Q: The target is a nucleotide pyrophosphohydrolase from Roseburia, with this sequence: MQGKWVNLYNILKNIEEDFLDYQNRKNLLPIREQLNNIQEFAVWFLQKNPLGMDKEAFIQTKKEIIAILQDIVSAIEENDYVLMHDAITYGVMEYLKACNPELVEAE

The starting binder is a nanobody, numbered sequentially along its chain: QLQLVESGGGLVQAGGSLRLSCTASGSSYGMGWFRQGPGKEREFVASIIRIGGSTYYVDSVKGRFTISRDNAKNTLYLQMNSLKSEDTAVYYCAARDGPNIRRIDHWGKGTRVTVSS

Here is the predicted structure of the unmutated complex.
């Protein structure tokens, strides 16, 4: 069985592939359904420091994760699907890949 | 304010190689290269994300260009191999403070690359 974070990554990847279809671009419901899982990942990352970062790198990383979460909230509030796509693809999914190097091998 | 300084541009024959450098005054979420050819819009070339080091390329440079980063020196590199005349452009270092790829927060002044046949 793949880990919890690998499963979250695969769910988000499928949602991102649907965003490439213009007809699905405006529907943020699939991401909204993953918000608790995204939050759990962010909290876990910040509590466990799974990449073993030193203090200065971790402070920078905390700022980045908070900004990603703020962008997700803003995207929902303003129905900004492009901002949501960026926050998921270039934010959450990058942190998931960093924690699970085997995900990079799929491409 | 984050400062970006490019170097390494120049004149090179088609098929040749160049390595561009960009020194940053600090860290950012992602860094990358854009270019603007004669009479064209500025276009994305390559990007690297600080966390994990994921890289992204425009299709026309895949296999030929390699983006990399030395985090200790806050320096971004673009290794350009098998250069073509179509690669002639001013190359700009770019940095963004978050995942929003549409928002570039800092630009360098550019370095000119000319590829002659």
């Amino acid at each position: 069985m793949q880990g919890k974070w690998v499963n979250l990554y695969n769910i988000l990847k499928n949602i991102e592939e649907d965003f490439l279809d213009y007809q699905n671009r405006k529907n943020l419901l699939p991401i909204r359904e993953q918000l608790n899982n995204i939050q759990e990942f962010a909290v876990w990352f910040l509590q466990k420091n799974p990449l073993g970062m030193d203090k200065e790198a971790f402070i920078q990383t905390k700022k980045e994760i908070i900004a990603i979460l703020q962008d997700i909230v803003s995207a929902i509030e303003e129905n900004d699907y492009v901002l949501m796509h960026d926050a998921i693809t270039y934010g959450v999914m990058e942190y998931l890949k960093a924690c699970n190097p085997e995900l990079v091998e799929a491409e | 304010q984050l400062q970006l300084v490019e170097s390494g541009g120049g004149l090179v024959q088609a098929g040749g190689s160049l390595r561009l450098s960009c020194t940053a005054s600090g860290s950012s979420y992602g860094m990358g290269w854009f270019r603007q050819g004669p009479g064209k819009e500025r276009e994305f070339v390559a990007s690297i994300i600080r966390i994990g080091g994921s890289t992204y390329y425009v299709d026309s440079v895949k296999g030929r260009f390699t983006i990399s980063r030395d985090n200790a020196k806050n320096t971004l590199y673009l290794q350009m191999n098998s250069l073509k005349s179509e690669d002639t452009a001013v190359y700009y270092c770019a940095a963004r403070d978050g995942p929003n790829i549409r928002r570039i927060d800092h630009w360098g002044k550019g370095t000119r690359v000319t590829v002659s046949s």

A: Every structure and binding effect here is computed rather than measured.

Q: Would the binder swap Ser27Arg help or hurt the interaction with the target?

A: The prediction is that it helps. Ser27 only grazes the target's Gln60, while the longer arginine rests against target Ala57. That reach may explain the gain, although binder Arg50 loses contact with target Gln60, and binder Arg102 loses its salt bridge to target Asp86. This design becomes the reference, the best so far, on which the next step builds.

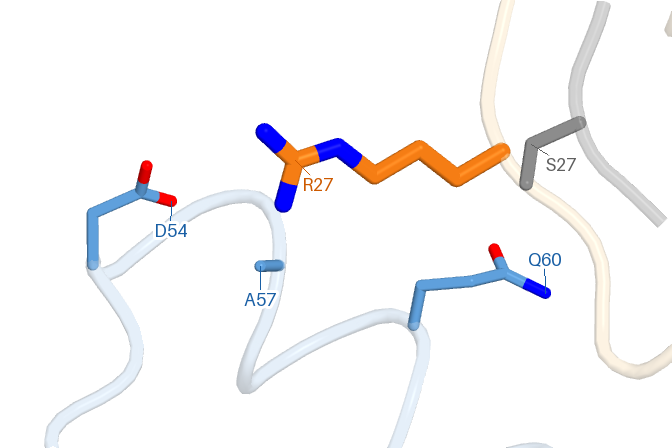
Ser27Arg near target Asp54, Ala57 and Gln60, with the old side chain gray, the new one orange and target residues blue. Each close-up shows one of several predicted models, with close polar atoms joined by dashes; a bond that most other predictions lack is treated as absent in the text.

Q: Does Tyr29Thr with Ile49His improve binding, or is it a liability?

A: The pair is a large predicted liability. In the reference, Tyr29 lies against target Glu64 and hydrogen-bonds to the target backbone at Tyr90 and Gly91, while Ile49 meets target Glu94. The variant cannot be placed on the target with confidence, so its contacts are unknown, and neither swap can be blamed alone.

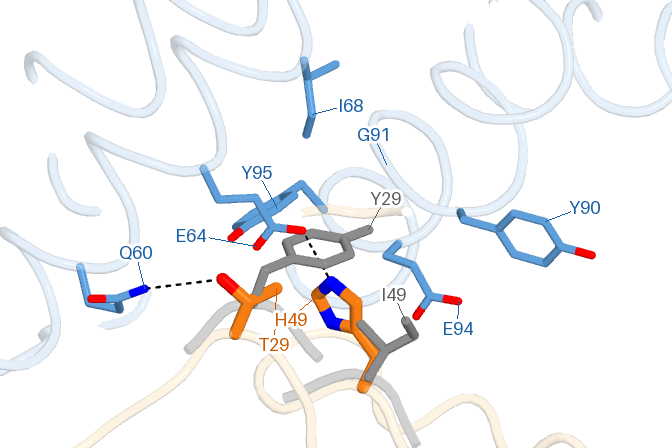
Tyr29Thr and Ile49His, with target residues including Glu64, Tyr90, Gly91 and Glu94.

Q: Following Gly52Asn, how does the binder compare with the reference?

A: It is predicted to bind worse. Gly52 has no stable contact, whereas asparagine hydrogen-bonds to the side chain and backbone of target Glu94 and touches target Ala98. Binder Pro99 loses contact with target Gly91, but other contacts appear, so the interface does not readily explain the decline.

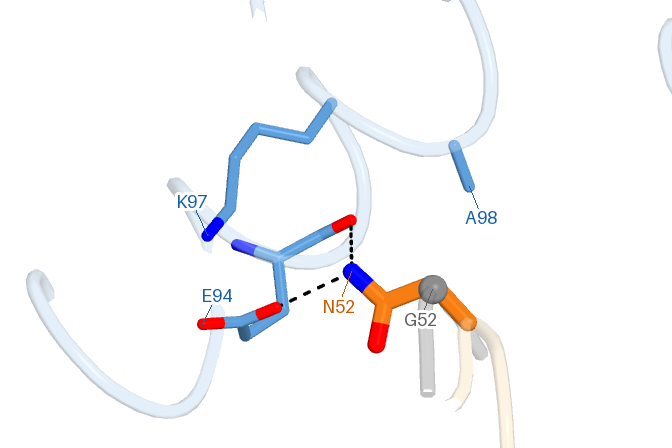
Gly52Asn beside target Glu94, Lys97 and Ala98.

Q: Does Asn100Ser make this binder stickier to the target?

A: Yes, stickier in the prediction. Asn100 leans on target Leu83, while the shorter serine sits against target Asp86 and hydrogen-bonds to it. A hydroxyl is a good partner for a carboxylate, which plausibly accounts for the gain. Binder Tyr29, Arg50 and Ile51 also pick up packing contacts. Ser100 joins Arg27 in the reference.

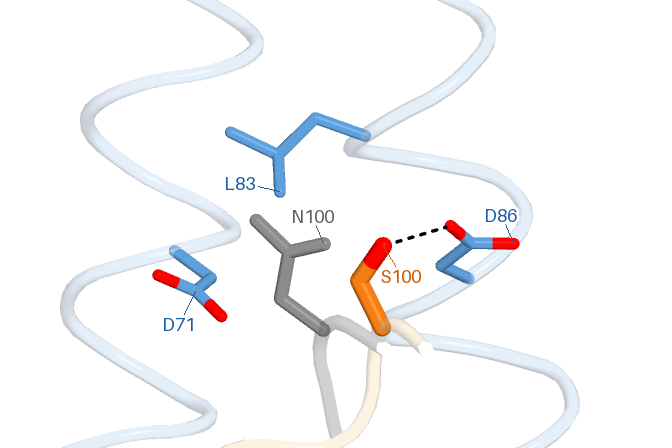
Asn100Ser with target Asp71, Leu83 and Asp86.

Q: Would Gly52Ser help or hurt the interaction?

A: It is expected to help. Where glycine offers no lasting contact, serine nestles against target Glu94 and hydrogen-bonds to it. Asparagine also bonds there yet fares worse, so serine's smaller size may be what lets the bond pay off. Binder Ile51 gives up target Ala98, while binder Arg27 gains packing along target Ala57 and Gln60. Ser52 is carried forward.

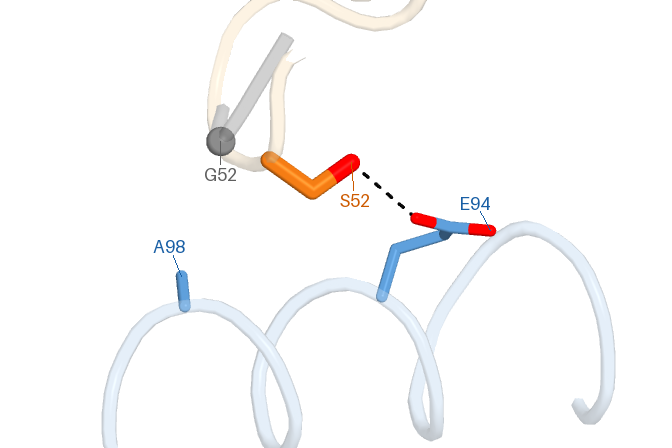
Gly52Ser beside target Glu94 and Ala98.

Q: Does Ser28Thr with Ser100His improve binding, or is it a liability?

A: As modelled, it's a liability. Binder residue 28 only skims the target either way. His100 keeps a hydrogen bond to target Asp86, but packs against target Leu83 instead, as asparagine does. Binder Arg50 also loses its hydrogen bond to target Thr61. A small residue may fit position 100 better, but this step cannot separate the swaps, and neither is kept.

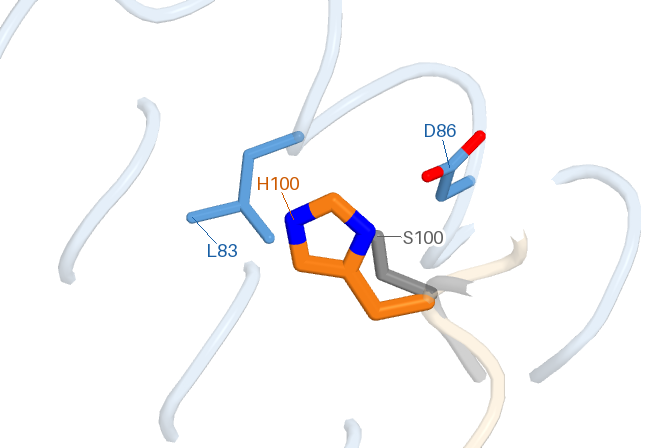
Ser100His with target Leu83 and Asp86.

Q: Following Tyr29Phe and Ile49Val, how does the binder compare with the reference?

A: It is predicted to bind better. Without the hydroxyl, residue 29 gives up its hydrogen bond to the backbone of target Tyr90. The ring stays against target Glu64 and trades target Tyr95 for Ile68 and Tyr90, a largely nonpolar surface that should suit phenylalanine. Val49 touches target Glu94, as isoleucine does, and binder Arg27 gains a salt bridge to target Glu56. The credit belongs to the pair, and both enter the reference.

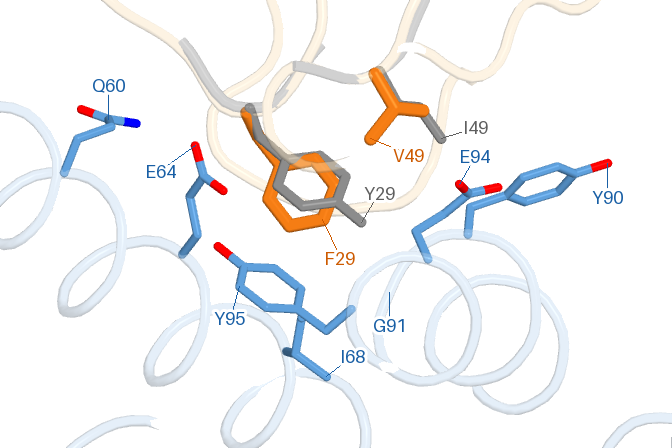
Tyr29Phe and Ile49Val, with target residues including Glu64, Ile68, Tyr90, Glu94 and Tyr95.

Q: Does Asp97Phe make the binder stickier?

A: No, it is computed to be far less sticky. Asp97 just brushes target Ala67, and phenylalanine finds no steady partner. The contacts do not explain so large a loss, though the aspartate might support the shape of its own loop.

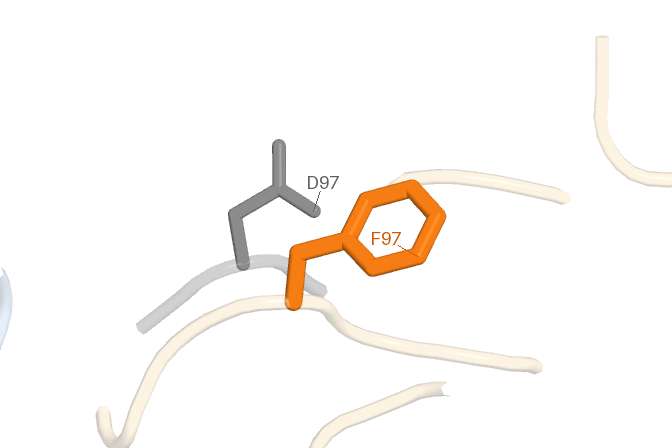
Asp97Phe, with no target residue close enough to be drawn.

Q: Would Arg50Asn help or hurt?

A: It would hurt badly, by the prediction. Arg50 lies along target Gln60 and Glu64, hydrogen-bonds to target Thr61 and forms a salt bridge with that same Glu64. Asparagine keeps none of this, presumably because it lacks both the reach and the positive charge.

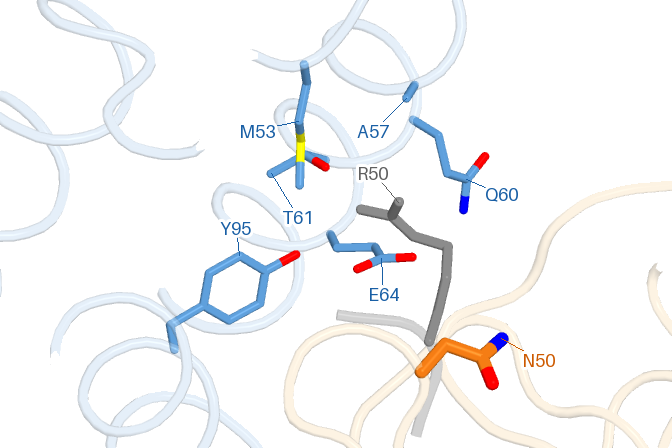
Arg50Asn, with target residues including Gln60, Thr61 and Glu64.

Q: Does Pro99Phe improve binding, or is it a liability?

A: It's a severe liability in the modelling. Pro99 fits against the target's Ile68, Ala87 and Tyr90, while phenylalanine leaves that patch and only grazes target Ala67. Other contacts rearrange, with binder Phe29 losing target Tyr90. The large ring may not fit where compact proline does.

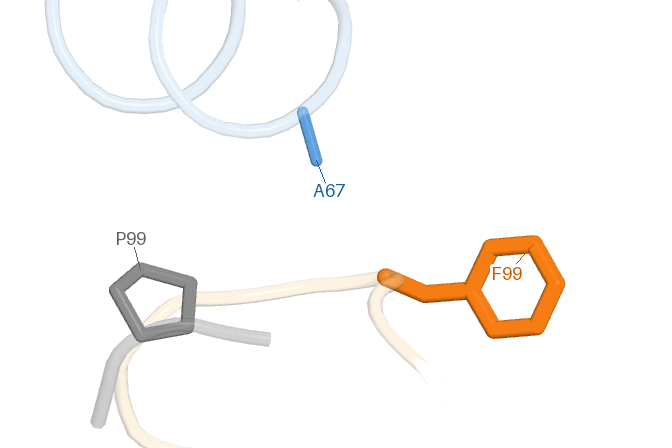
Pro99Phe near target Ala67, with the old binder laid onto the new pose.

Q: Following Phe29Tyr and Arg50Ser, how does binding compare with the reference?

A: Predicted binding is much worse. Tyr29 touches target Gln60 and Glu64 but lacks phenylalanine's contacts with target Ile68 and Tyr90. Ser50 loses all of arginine's interactions, including the salt bridge. Given Arg50Asn, losing arginine could be enough, though the share of each swap is unknown.

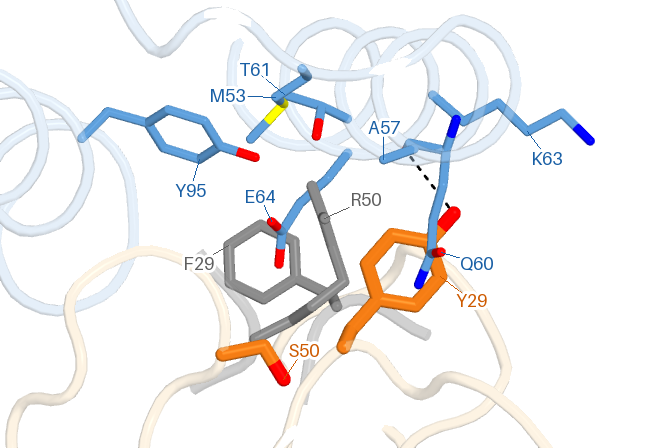
Phe29Tyr and Arg50Ser, with target residues including Gln60, Thr61, Glu64 and Tyr95.

Q: Does Arg103Tyr make the binder stickier?

A: No, it is predicted to be about equally sticky. Arg103 forms a salt bridge with target Asp71 and rests on target Leu83, while tyrosine makes only glancing contact with target Asp80 and Leu83. This salt bridge therefore seems dispensable. With nothing gained, the reference keeps Arg103.

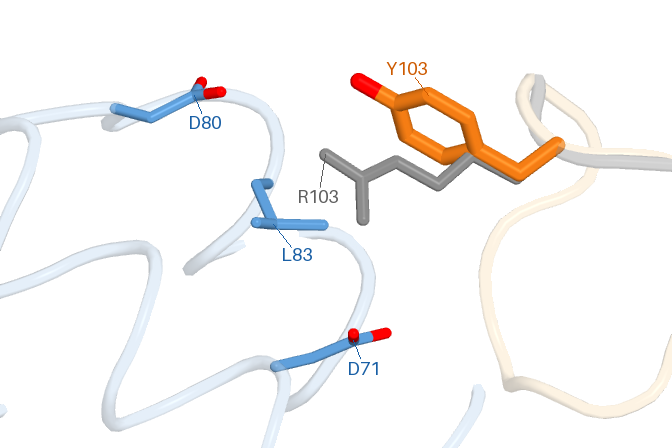
Arg103Tyr with target Asp71, Asp80 and Leu83.

Q: Would Ser28Asn help or hurt the interaction?

A: It is expected to hurt a great deal. Both side chains merely skim target Gln60 and Glu64, so direct contacts say little. The neighboring binder residue, Phe29, loses its contact with target Tyr90, which suggests an indirect effect through the loop.

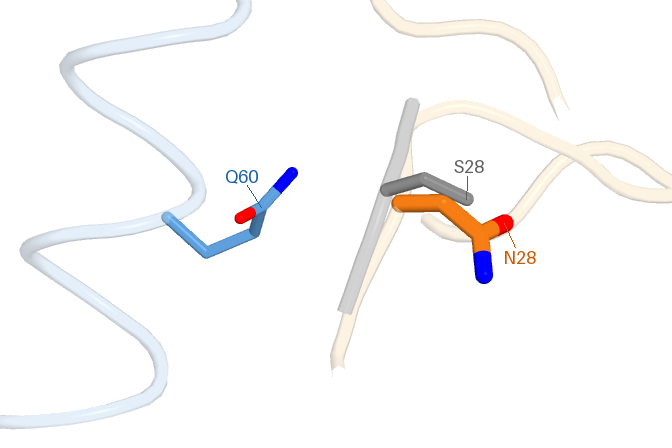
Ser28Asn near target Gln60.

Q: Does Pro99Met improve binding, or is it a liability?

A: It's a major predicted liability. Methionine keeps proline's contacts with target Ile68 and Ala87 but misses target Tyr90. Packing is also lost between binder Phe29 and target Ile68, and between binder Ser100 and target Asp86. Taken with Pro99Phe, this suggests that being nonpolar is not enough: proline's compact, rigid ring may hold its surroundings in place.

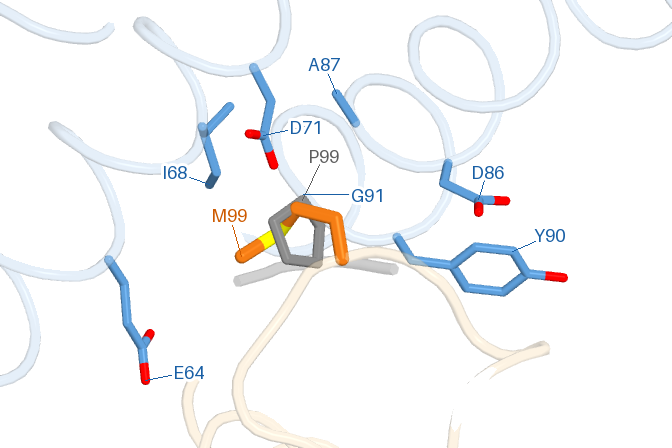
Pro99Met, with target residues including Ile68, Asp86, Ala87 and Tyr90.

Q: Following Arg50Met and Ser100Asp, how does the binder compare with the reference?

A: It is computed to bind far worse. Methionine is long but uncharged, and holds none of arginine's contacts with target Gln60, Thr61 and Glu64. Asp100 touches target Leu83 and replaces serine's hydrogen bond to target Asp86 with a nearby negative charge, which should repel it. Either swap could be costly, and this step isolates neither.

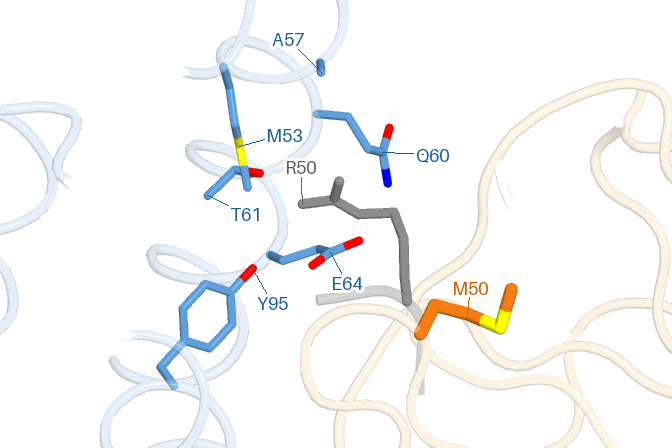
Arg50Met, with target residues including Gln60, Thr61 and Glu64.

Q: Does Ser28Tyr make the binder stickier?

A: No, much less sticky in the prediction. Serine lightly touches target Gln60 and Glu64, and tyrosine only brushes the latter, leaving the drop unexplained by contacts. Since asparagine also fares badly, the binder's loop may need a small residue here.

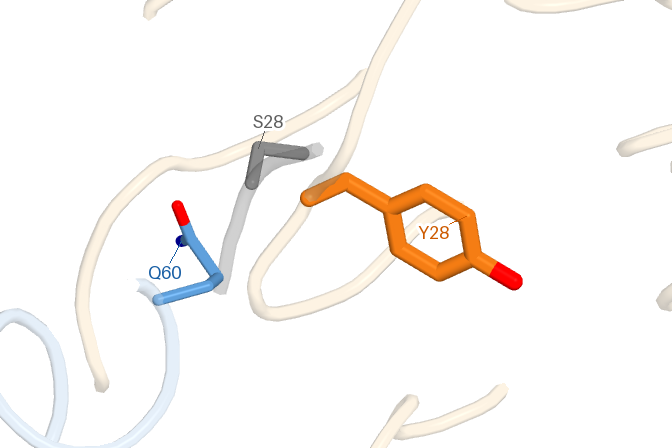
Ser28Tyr near target Gln60.

Q: Would Ser52Arg help or hurt?

A: The modelling says it hurts greatly. Arginine replaces serine's hydrogen bond to target Glu94 with a salt bridge, but also presses against target Ala98 and the positively charged Lys97. Binder Ser54 loses its hydrogen bond to that lysine. Bulk and charge repulsion probably outweigh the new bridge, in keeping with serine also outperforming asparagine here.

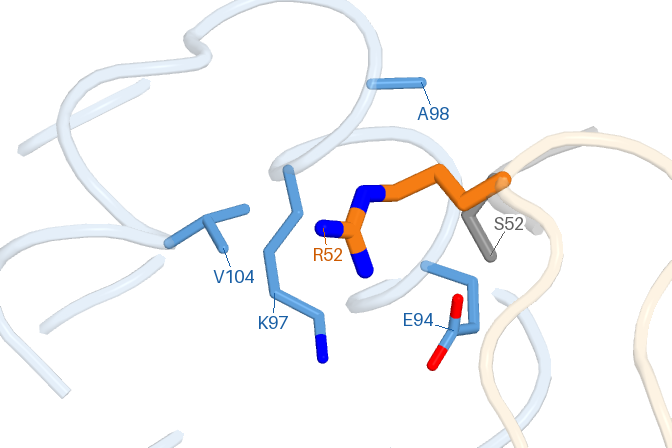
Ser52Arg, with target residues including Glu94, Lys97 and Ala98.

Q: Does Val49Glu improve binding, or is it a liability?

A: It's a large liability, as computed. Both residues sit against target Glu94, but glutamate brings a negative charge to an already acidic spot. Binder Phe29 and Pro99 also lose their hold on target Tyr90, so the charge may be unsettling the nearby nonpolar packing.

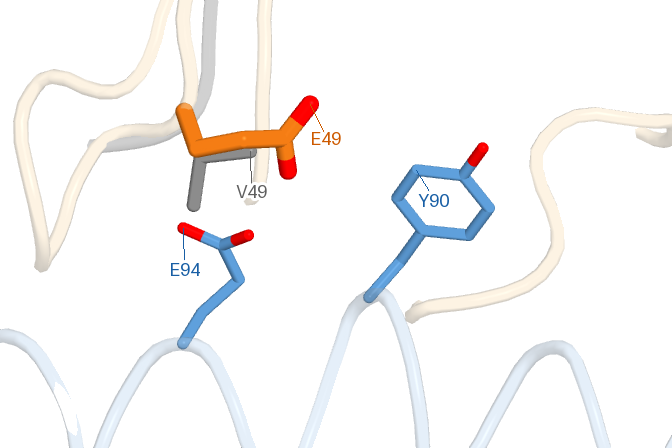
Val49Glu with target Tyr90 and Glu94.

Q: Following Arg27Ser, how does the binder compare with the reference?

A: It is predicted to bind comparably. Serine keeps the contact with target Gln60 but loses arginine's packing and salt bridge with target Glu56. Arginine's benefit in the first step thus seems to depend on the rest of the interface. The reference stays as it is.

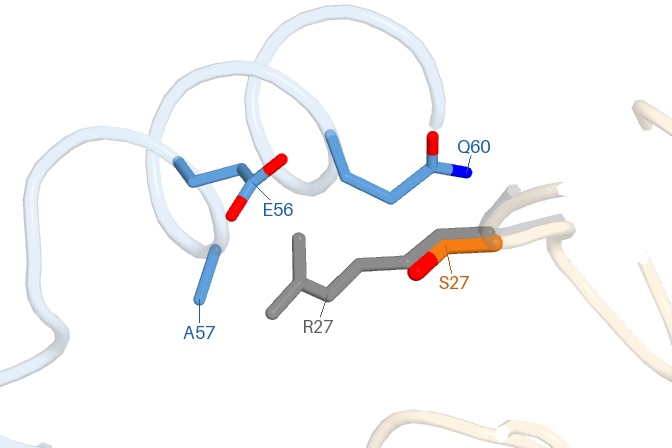
Arg27Ser with target Glu56, Ala57 and Gln60.

Q: Which design comes out best overall?

A: The one carrying Ser27Arg, Tyr29Phe, Ile49Val, Gly52Ser and Asn100Ser. It is predicted to bind far better than the starting design, with a confidently modelled interface.

Its sequence is: QLQLVESGGGLVQAGGSLRLSCTASGRSFGMGWFRQGPGKEREFVASIVRISGSTYYVDSVKGRFTISRDNAKNTLYLQMNSLKSEDTAVYYCAARDGPSIRRIDHWGKGTRVTVSS

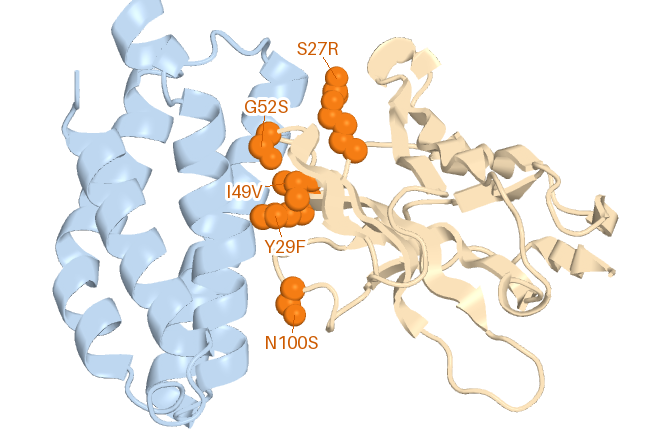
The whole final complex, with the target pale blue, the binder pale orange and the side chains that differ from the start as orange spheres.

Q: What does this target want from a binder?

A: The predictions favor close nonpolar packing on the target's helices at Ile68, Ala87 and Tyr90, with polar partners for the acidic residues nearby. The binder supplies that packing through proline at 99 and an aromatic ring at 29, where phenylalanine does best in combination with valine at 49. Arginine at binder position 50 appears central, engaging target Gln60, Thr61 and Glu64.

Small hydroxyl side chains are favored at binder positions 52 and 100, where serines hydrogen-bond to target Glu94 and Asp86, respectively. Binder Ile51 meets target Leu51, Met53 and Tyr95, binder Ser54 and Tyr56 bond to target Glu94, and binder Arg102 pairs with target Asp86, though no step tests these positions. The salt bridges from binder Arg27 and Arg103 each look optional in the final design.

On the binder, the predictions argue against replacing Arg50 or Pro99, going larger than serine at 28 or 52, or putting an acid at 49 and possibly at 100. They also favor keeping Asp97 over phenylalanine: a residue that hardly contacts the target is not necessarily free to change.